# Side-chain recognition between a minibinder and an SDR oxidoreductase

The target is an SDR family NAD(P)-dependent oxidoreductase from Heyndrickxia oleronia.

Target sequence: MLLLSTVHDMTFSLWDHTIRLNLYSSFLVTNAFLPIMRKQKYGRIVSITSAMANFEYEGLGAYSAAKAGLEGLMRTVAIEEKNHGILVNMFDPGNLKTEQNPYGEGEPAMVVAGIVKLATLPADGMNGQVIRANQ

Starting binder: GQEPSPGDPVLIVYDVSMYFSRLDTEPIPSDNLSFEERMRQQIKKMIELGKKFSQALREKDKEKIEEVLQKMGAAQNRLGQILQNQYEEEEKSQ

Every structure and every effect on binding described here comes from computation, not from experiment.

## Step 1. Positions 4, 12, 47 and 87

The binder receives phenylalanine in place of Pro4 and Ile47, and tryptophan in place of Ile12 and Tyr87. Pro4 touches target Tyr42, strand residue Ile12 target Val46, Ile48 and Ile115, Ile47 target Phe33 and Ile36, and Tyr87 target Asp16 and Arg20.

According to the structural model, these mutations leave binding essentially unaffected, and they are not kept. Trp12 moves to target Val29 and Phe33 and forms backbone hydrogen bonds with Arg44 and Val46, suggesting that the strand shifts to accommodate it. Phe47 adds target Ala32.

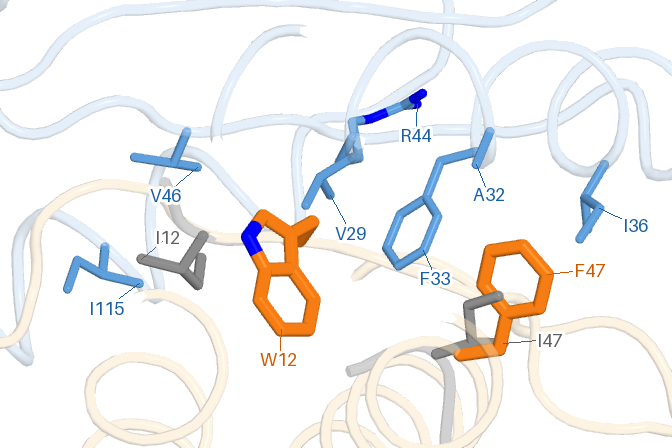
Tryptophan in place of Ile12 and phenylalanine in place of Ile47 near target Val29, Phe33 and Val46, with old side chains gray, new ones orange and target residues blue. Each close-up shows one of several predicted models, with close polar atoms joined by dashes; a bond that most other predictions lack is treated as absent in the text.

## Step 2. Positions 11, 22, 76 and 84

Aspartate goes in place of Leu11 and Gln84, glutamine in place of Arg22, and lysine in place of Gln76. Strand residue Leu11 nestles among target Val29, Thr30, Phe33 and Ile45. Gln76 hydrogen-bonds to target Ser25 and Ser26, Gln84 touches target His17, and Arg22 has no lasting partner.

Predicted binding drops, and the starting design stays. Lys76 and Asp84 retain their partners, but Asp11 holds only target Phe33 and loses its backbone hydrogen bonds. A charge in this nonpolar site is the likeliest cause.

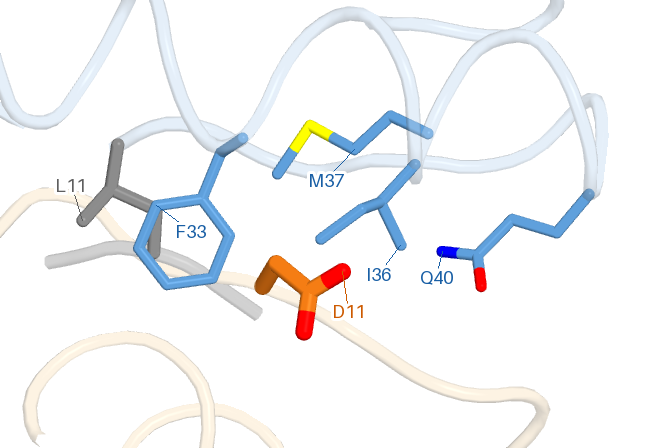
Aspartate in place of Leu11 near target Phe33 and Ile36, with the old binder superposed on the new pose.

## Step 3. Positions 10, 13, 15 and 66

This step puts methionine in place of Val10, leucine in place of Val13, glutamate in place of Asp15 and aspartate in place of Glu66. Val10 touches target Arg44, Val13 pairs its backbone with target Val46 and Ile48, Asp15 engages target Tyr63 and Lys67, and Glu66 meets target Val112.

The variant's predicted affinity comes out far behind the starting design's. Leu13 loses the strand pairing, Glu15 lacks the salt bridge to target Lys67, and the other two barely reach the target. Even conservative mutations may disturb a close fit, though none is isolated here.

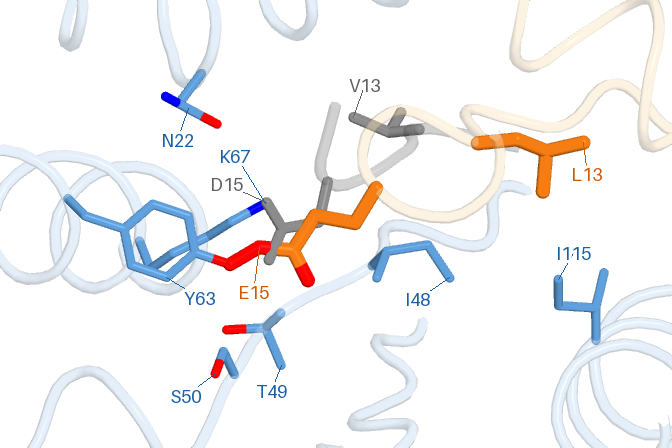
Leucine in place of Val13 and glutamate in place of Asp15 near target Ile48, Tyr63 and Lys67.

## Step 4. Position 4

The single mutation is isoleucine in place of Pro4, a loop residue resting on target Tyr42.

Modeling suggests that the binder retains its affinity, and proline stays. Ile4 lies against target Gln40 instead, apparently trading one peripheral contact for another.

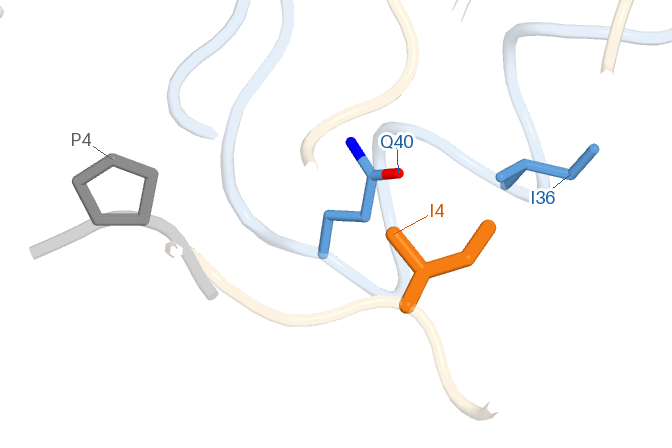
Isoleucine in place of Pro4 near target Ile36 and Gln40, with the old binder superposed on the new pose.

## Step 5. Position 9

Valine goes in place of Pro9, which sits just before the binder's strand and touches target Phe33 and Ile36.

This variant is predicted to be a stronger binder and becomes the best design so far. Val9 keeps both partners and adds target Met37. Its branched side chain probably covers this hydrophobic helix face more fully than the proline ring does.

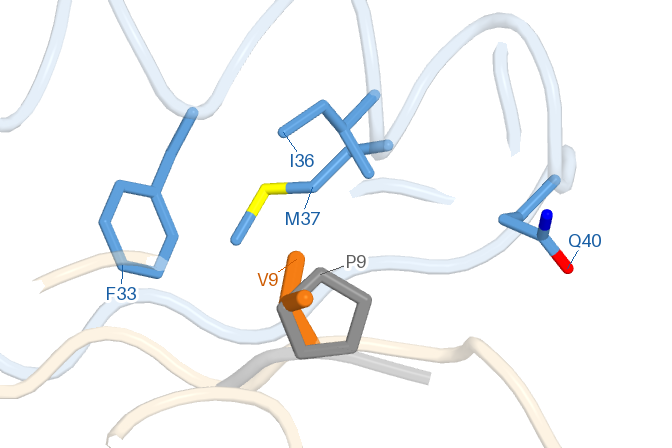
Valine in place of Pro9 beside target Phe33, Ile36 and Met37.

## Step 6. Position 4 with Val9 present

Isoleucine in place of Pro4 is tried on the Val9 design, where the proline still touches target Tyr42.

According to the structural model, binding is about unchanged, and the mutation is not adopted. Ile4 now keeps target Tyr42 as its partner, while binder Ser17 loses a backbone hydrogen bond to target Asn22. Position 4 seems to contribute little either way.

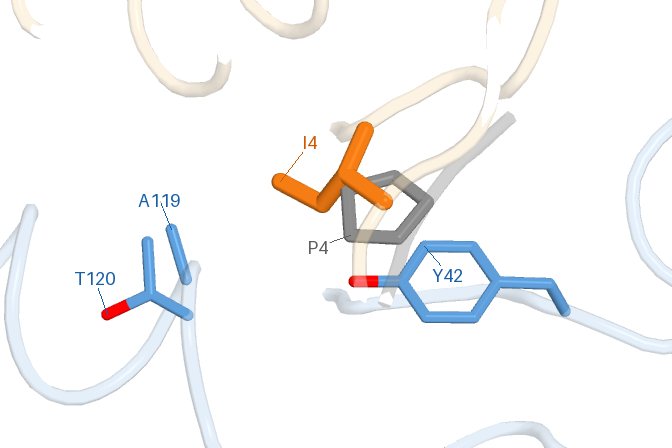
Isoleucine in place of Pro4 near target Tyr42, Ala119 and Thr120.

## Step 7. Position 13

Proline goes in place of Val13, which contacts target Ser26, Ser47 and Met74 and shares backbone hydrogen bonds with target Val46 and Ile48.

Binding falls in the model, so valine stays. Pro13 touches target Ser26 and Ile45, and both backbone pairings disappear. Proline has no amide hydrogen to donate, which probably explains why it fits poorly in this strand.

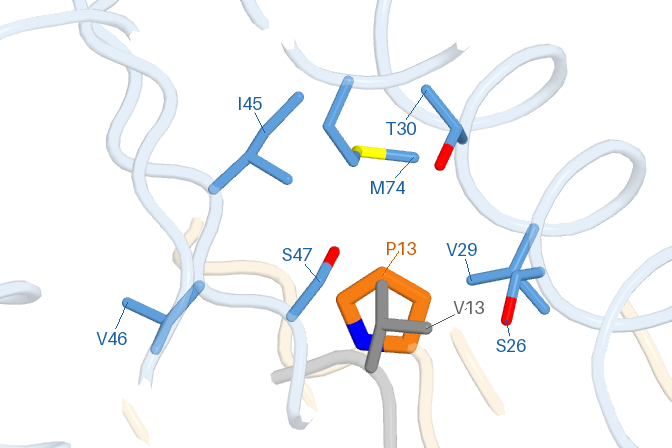
Proline in place of Val13 near target Ser26, Ile45, Val46 and Ser47.

## Step 8. Positions 8, 14, 17 and 84

The mutations are asparagine in place of Asp8, tryptophan in place of Tyr14, glutamine in place of Ser17 and isoleucine in place of Gln84. In the loops, Asp8 touches target Tyr42, Tyr14 grazes target Ser26 and Ile48, and Ser17 contacts target Asn22 and Tyr63. Helical Gln84 meets target His17.

Set against the best design so far, the predicted affinity comes out ahead, and all four are carried forward. Trp14 settles on target Ile48, which binder Tyr19 releases. Gln17 reaches target Leu2 and Leu21 while still hydrogen-bonding to Asn22, and Asn8 and Ile84 keep their partners. Binder Gly7 and Val9 gain backbone hydrogen bonds to target Gln40. Fuller contact at both ends of the strand may explain the gain, but no single mutation can be credited.

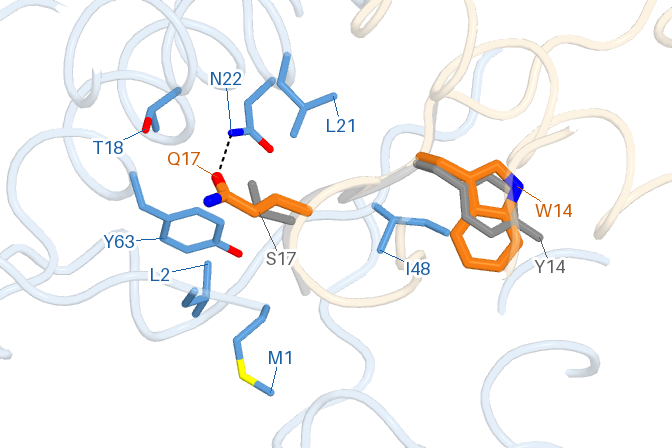
Glutamine in place of Ser17 and tryptophan in place of Tyr14 near target Leu2, Leu21, Asn22 and Ile48.

## Step 9. Positions 13, 16, 84 and 88

Alanine goes in place of Val13, proline in place of Val16, lysine in place of Ile84 and leucine in place of Glu88. Val13 lies in the paired strand, Val16 touches target Leu21, and the two helical residues flank target His17.

Modeling suggests that the binder loses affinity, and the set is dropped. Ala13 preserves the backbone pairing but no longer reaches target Ser26 or Met74, and Leu88 leaves target His17. Pro16 and Lys84 keep their partners. Thinner packing is a plausible cause.

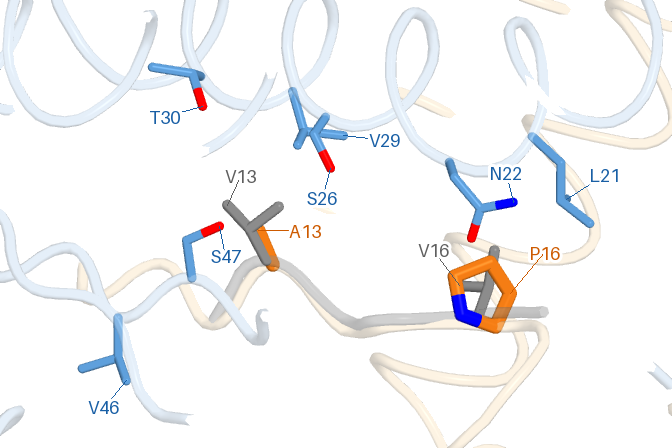
Alanine in place of Val13 and proline in place of Val16 near target Leu21, Ser26 and Ser47.

## Step 10. Position 15

Asparagine goes in place of Asp15, the loop residue that hydrogen-bonds to target Tyr63 and forms a salt bridge with target Lys67.

The variant is predicted to be a weaker binder, so aspartate stays. Asn15 loses both partners and only brushes target Leu21 and Asn22. Because the two side chains are nearly the same size, the negative charge is probably what holds this residue in position.

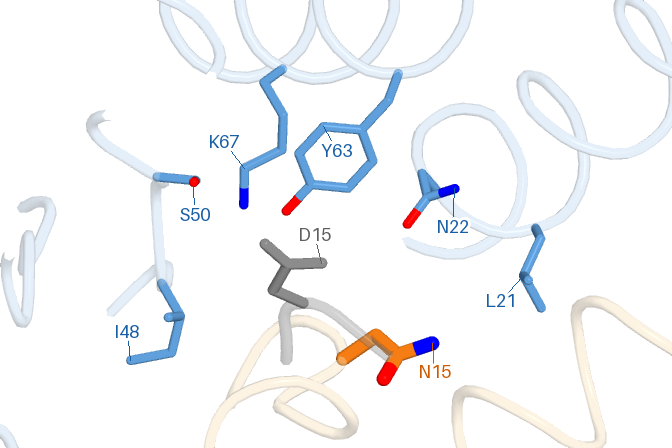
Asparagine in place of Asp15 near target Asn22, Tyr63 and Lys67.

## Step 11. Position 3

Alanine goes in place of Glu3, an N-terminal residue with no consistent target contact.

According to the structural model, the mutation leaves binding much as it was, and it is not kept. Ala3 skims target Thr120, and binder Gln2 gains a backbone hydrogen bond to it. Such contacts at the chain's end seem to count for little.

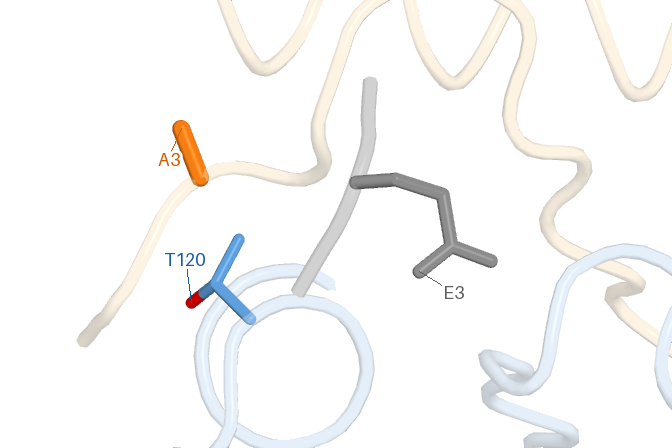
Alanine in place of Glu3 near target Thr120, with the old binder superposed on the new pose.

## Step 12. Positions 10, 12, 21 and 80

This step puts phenylalanine in place of Val10, threonine in place of Ile12, and alanine in place of Ser21 and Gly80. Val10 touches target Arg44, and Ile12 target Val46, Ile48 and Ile115. Ser21 grazes target Gln100, and Gly80 target Arg20, Leu21 and Ser25.

Predicted binding drops sharply, and none is retained. Phe10 moves to target Val29 and Phe33 and Thr12 to target Ser26, while the backbone hydrogen bonds to target Gln40 vanish. Ala80 meets target Leu21. The strand appears to have slipped, perhaps at the expense of the loop before it.

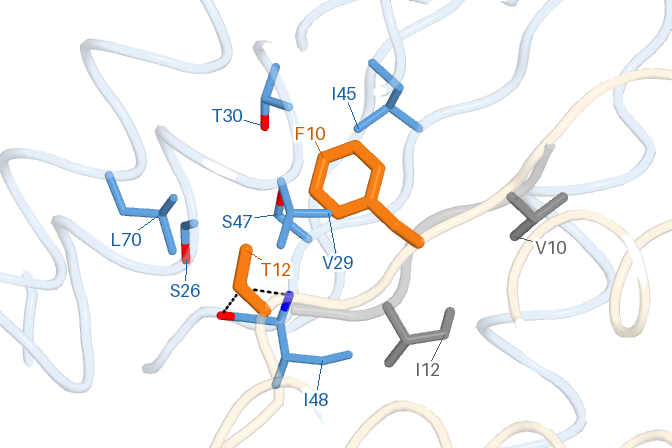
Phenylalanine in place of Val10 and threonine in place of Ile12 near target Ser26 and Val29, with the old binder superposed on the new pose.

## Step 13. Positions 46, 65, 69 and 80

The helices receive glutamine in place of Met46, valine in place of Ile65, glutamate in place of Leu69 and arginine in place of Gly80. Met46 covers target Val29 and Phe33, Leu69 touches target Ile115, and the other two make only glancing contacts.

The predicted affinity comes out far behind that of the best design so far, which stays. Gln46 loses target Val29, and Glu69 sets a charge against target Ile115. Arg80 hydrogen-bonds to the backbone of target Leu21, but binder Asp15 loses target Tyr63. Polar groups on nonpolar surfaces probably contribute to the loss.

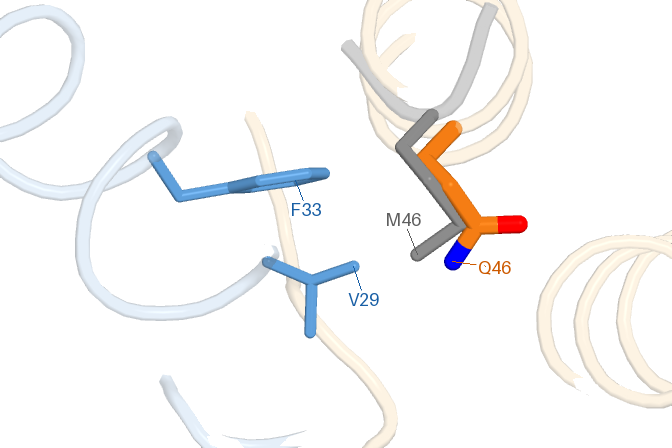
Glutamine in place of Met46 beside target Val29 and Phe33.

## Step 14. Positions 10, 16, 65 and 77

Serine goes in place of Val10 and Asn77, alanine in place of Val16, and glutamate in place of Ile65. Val10 rests on target Arg44 and Val16 on target Leu21. Ile65 grazes target Val112 and Val116, and Asn77 target Leu21.

Modeling suggests a loss of affinity, and the mutations are discarded. Ser10 makes only faint contacts, Ala16 has no regular partner, and positions 65 and 77 remain marginal. Shrinking the two valines likely removes useful packing.

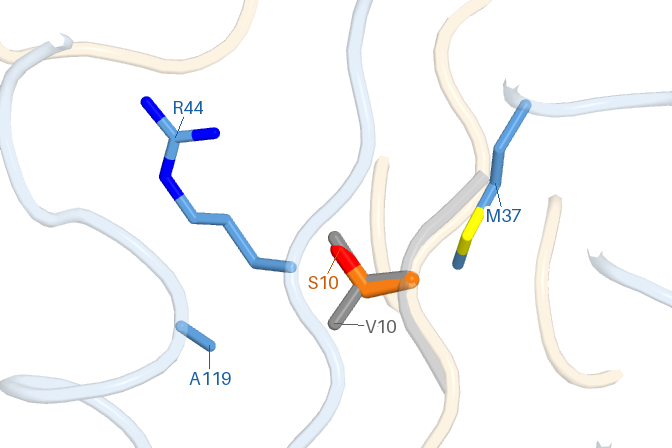
Serine in place of Val10 near target Met37, Arg44 and Ala119.

## Step 15. Positions 2, 11, 83 and 88

The mutations are arginine in place of Gln2, glutamine in place of Leu11, isoleucine in place of Leu83 and alanine in place of Glu88. Gln2 has no stable partner, and Leu11 fills the site around target Val29 and Phe33. Leu83 contacts target Arg20, Tyr24, Ser25 and Leu28, and Glu88 target His17.

The variant is predicted to be a much weaker binder and is set aside. Ala88 loses its partner, yet Gln11 and Ile83 keep theirs, and Gln11 even adds a hydrogen bond to target Thr30. The contacts do not explain so large a loss, though burying a polar amide may be costly.

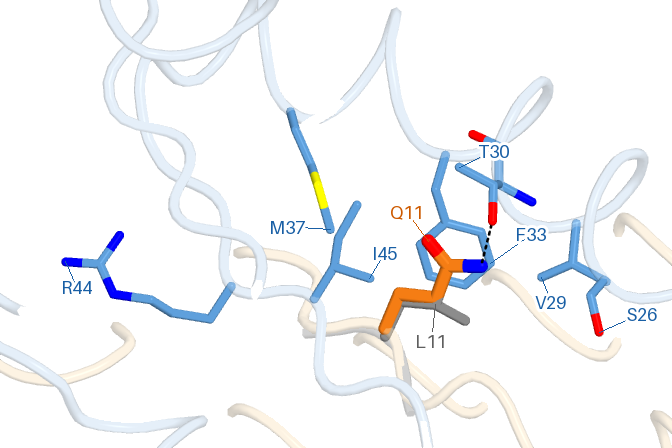
Glutamine in place of Leu11 among target Val29, Thr30, Phe33 and Ile45.

## Step 16. Positions 8, 39, 57 and 80

Methionine goes in place of Asn8 and Gly80, tyrosine in place of Met39, and tryptophan in place of Leu57. Asn8 touches target Tyr42, and Leu57 target Val116 and Thr120. Met39 grazes target Leu28, and Gly80 the helix bearing target Leu21.

According to the structural model, binding decreases greatly, and the set is not kept. Met80 presses on target Leu21 and Ser25, Trp57 loses target Val116, and binder Ile12, Val13 and Val16 each lose a contact. The added bulk may wedge the surfaces apart.

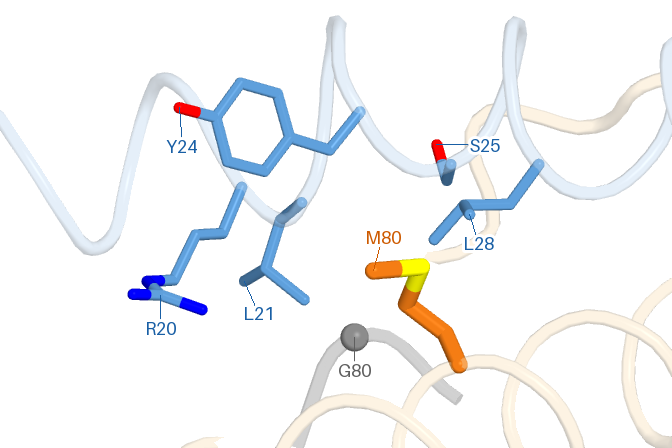
Methionine in place of Gly80 near target Arg20, Leu21 and Ser25.

## Step 17. Position 10

Tyrosine goes in place of Val10, which lies against target Arg44 just before the strand.

Binding holds steady in the model, and valine stays. Tyr10 keeps target Arg44, reaches Ala119 and hydrogen-bonds to Tyr42, while binder Met18 loses target Tyr63. There seems to be room for a ring here, but the extra contacts bring no net predicted gain.

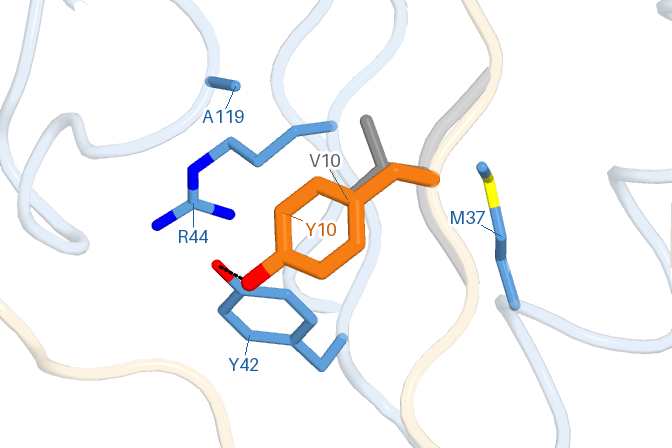
Tyrosine in place of Val10 beside target Tyr42, Arg44 and Ala119.

## Step 18. Positions 12, 46, 79 and 83

This step puts valine in place of Ile12, phenylalanine in place of Met46, tyrosine in place of Leu79 and methionine in place of Leu83. Ile12 spans target Val46, Ile48 and Ile115, and Met46 target Val29 and Phe33. Both leucines touch target Ser25 and Leu28, with Leu83 also reaching Arg20 and Tyr24.

The predicted affinity comes out far behind that of the best design so far, and the set is dropped. Phe46 keeps its partners, but Val12 retains only target Ile115 and Tyr79 only target Ser25. Met83 and Glu88 of the binder lose contact, suggesting that the end of its second helix lifts away.

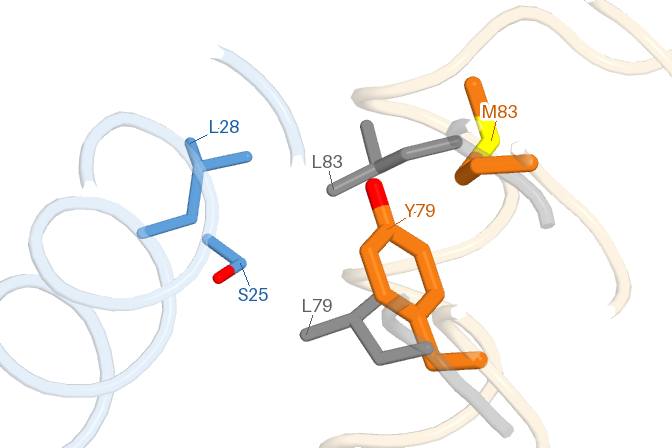
Methionine in place of Leu83 and tyrosine in place of Leu79 near target Ser25 and Leu28, with the old binder superposed on the new pose.

## The final design and what the target favors

The best design overall comes from step 8 and carries Asn8, Val9, Trp14, Gln17 and Ile84. It is predicted to bind better than the start, with a confidently modeled interface.

Final binder: GQEPSPGNVVLIVWDVQMYFSRLDTEPIPSDNLSFEERMRQQIKKMIELGKKFSQALREKDKEKIEEVLQKMGAAQNRLGQILINQYEEEEKSQ

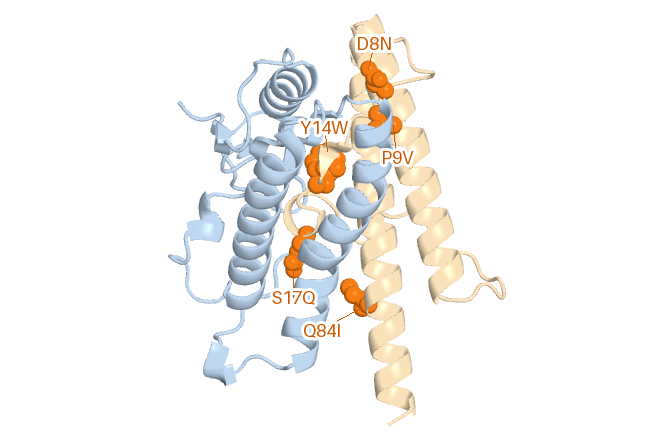
The final complex, with the target pale blue, the binder pale orange and side chains that differ from the start as orange spheres.

The predictions favor a binder strand that pairs with the backbone of target Arg44, Val46 and Ile48, with nonpolar Leu11, Ile12 and Val13 packed around it. Single mutations give the firmest guidance: valine over proline at both 9 and 13, and a negatively charged aspartate over asparagine at 15, facing target Tyr63 and Lys67. Trp14 and Gln17 are favored as part of a group with Asn8 and Ile84.

On the binder's helices, the evidence comes only from combined mutations. It favors keeping Met46 against target Val29 and Phe33, Leu57 and Leu69 against the helix bearing target Ile115 and Val116, and Leu79 and Leu83 against target Ser25 and Leu28. Every variant that enlarges Gly80 fares much worse in the model, although each carries other mutations.

The predictions argue against breaking the strand pairing, neutralizing Asp15 and, less certainly, placing polar groups at 11, 46 or 69. They are largely indifferent to the single mutations tried at 3, 4 and 10, where new contacts alone do not raise computed affinity.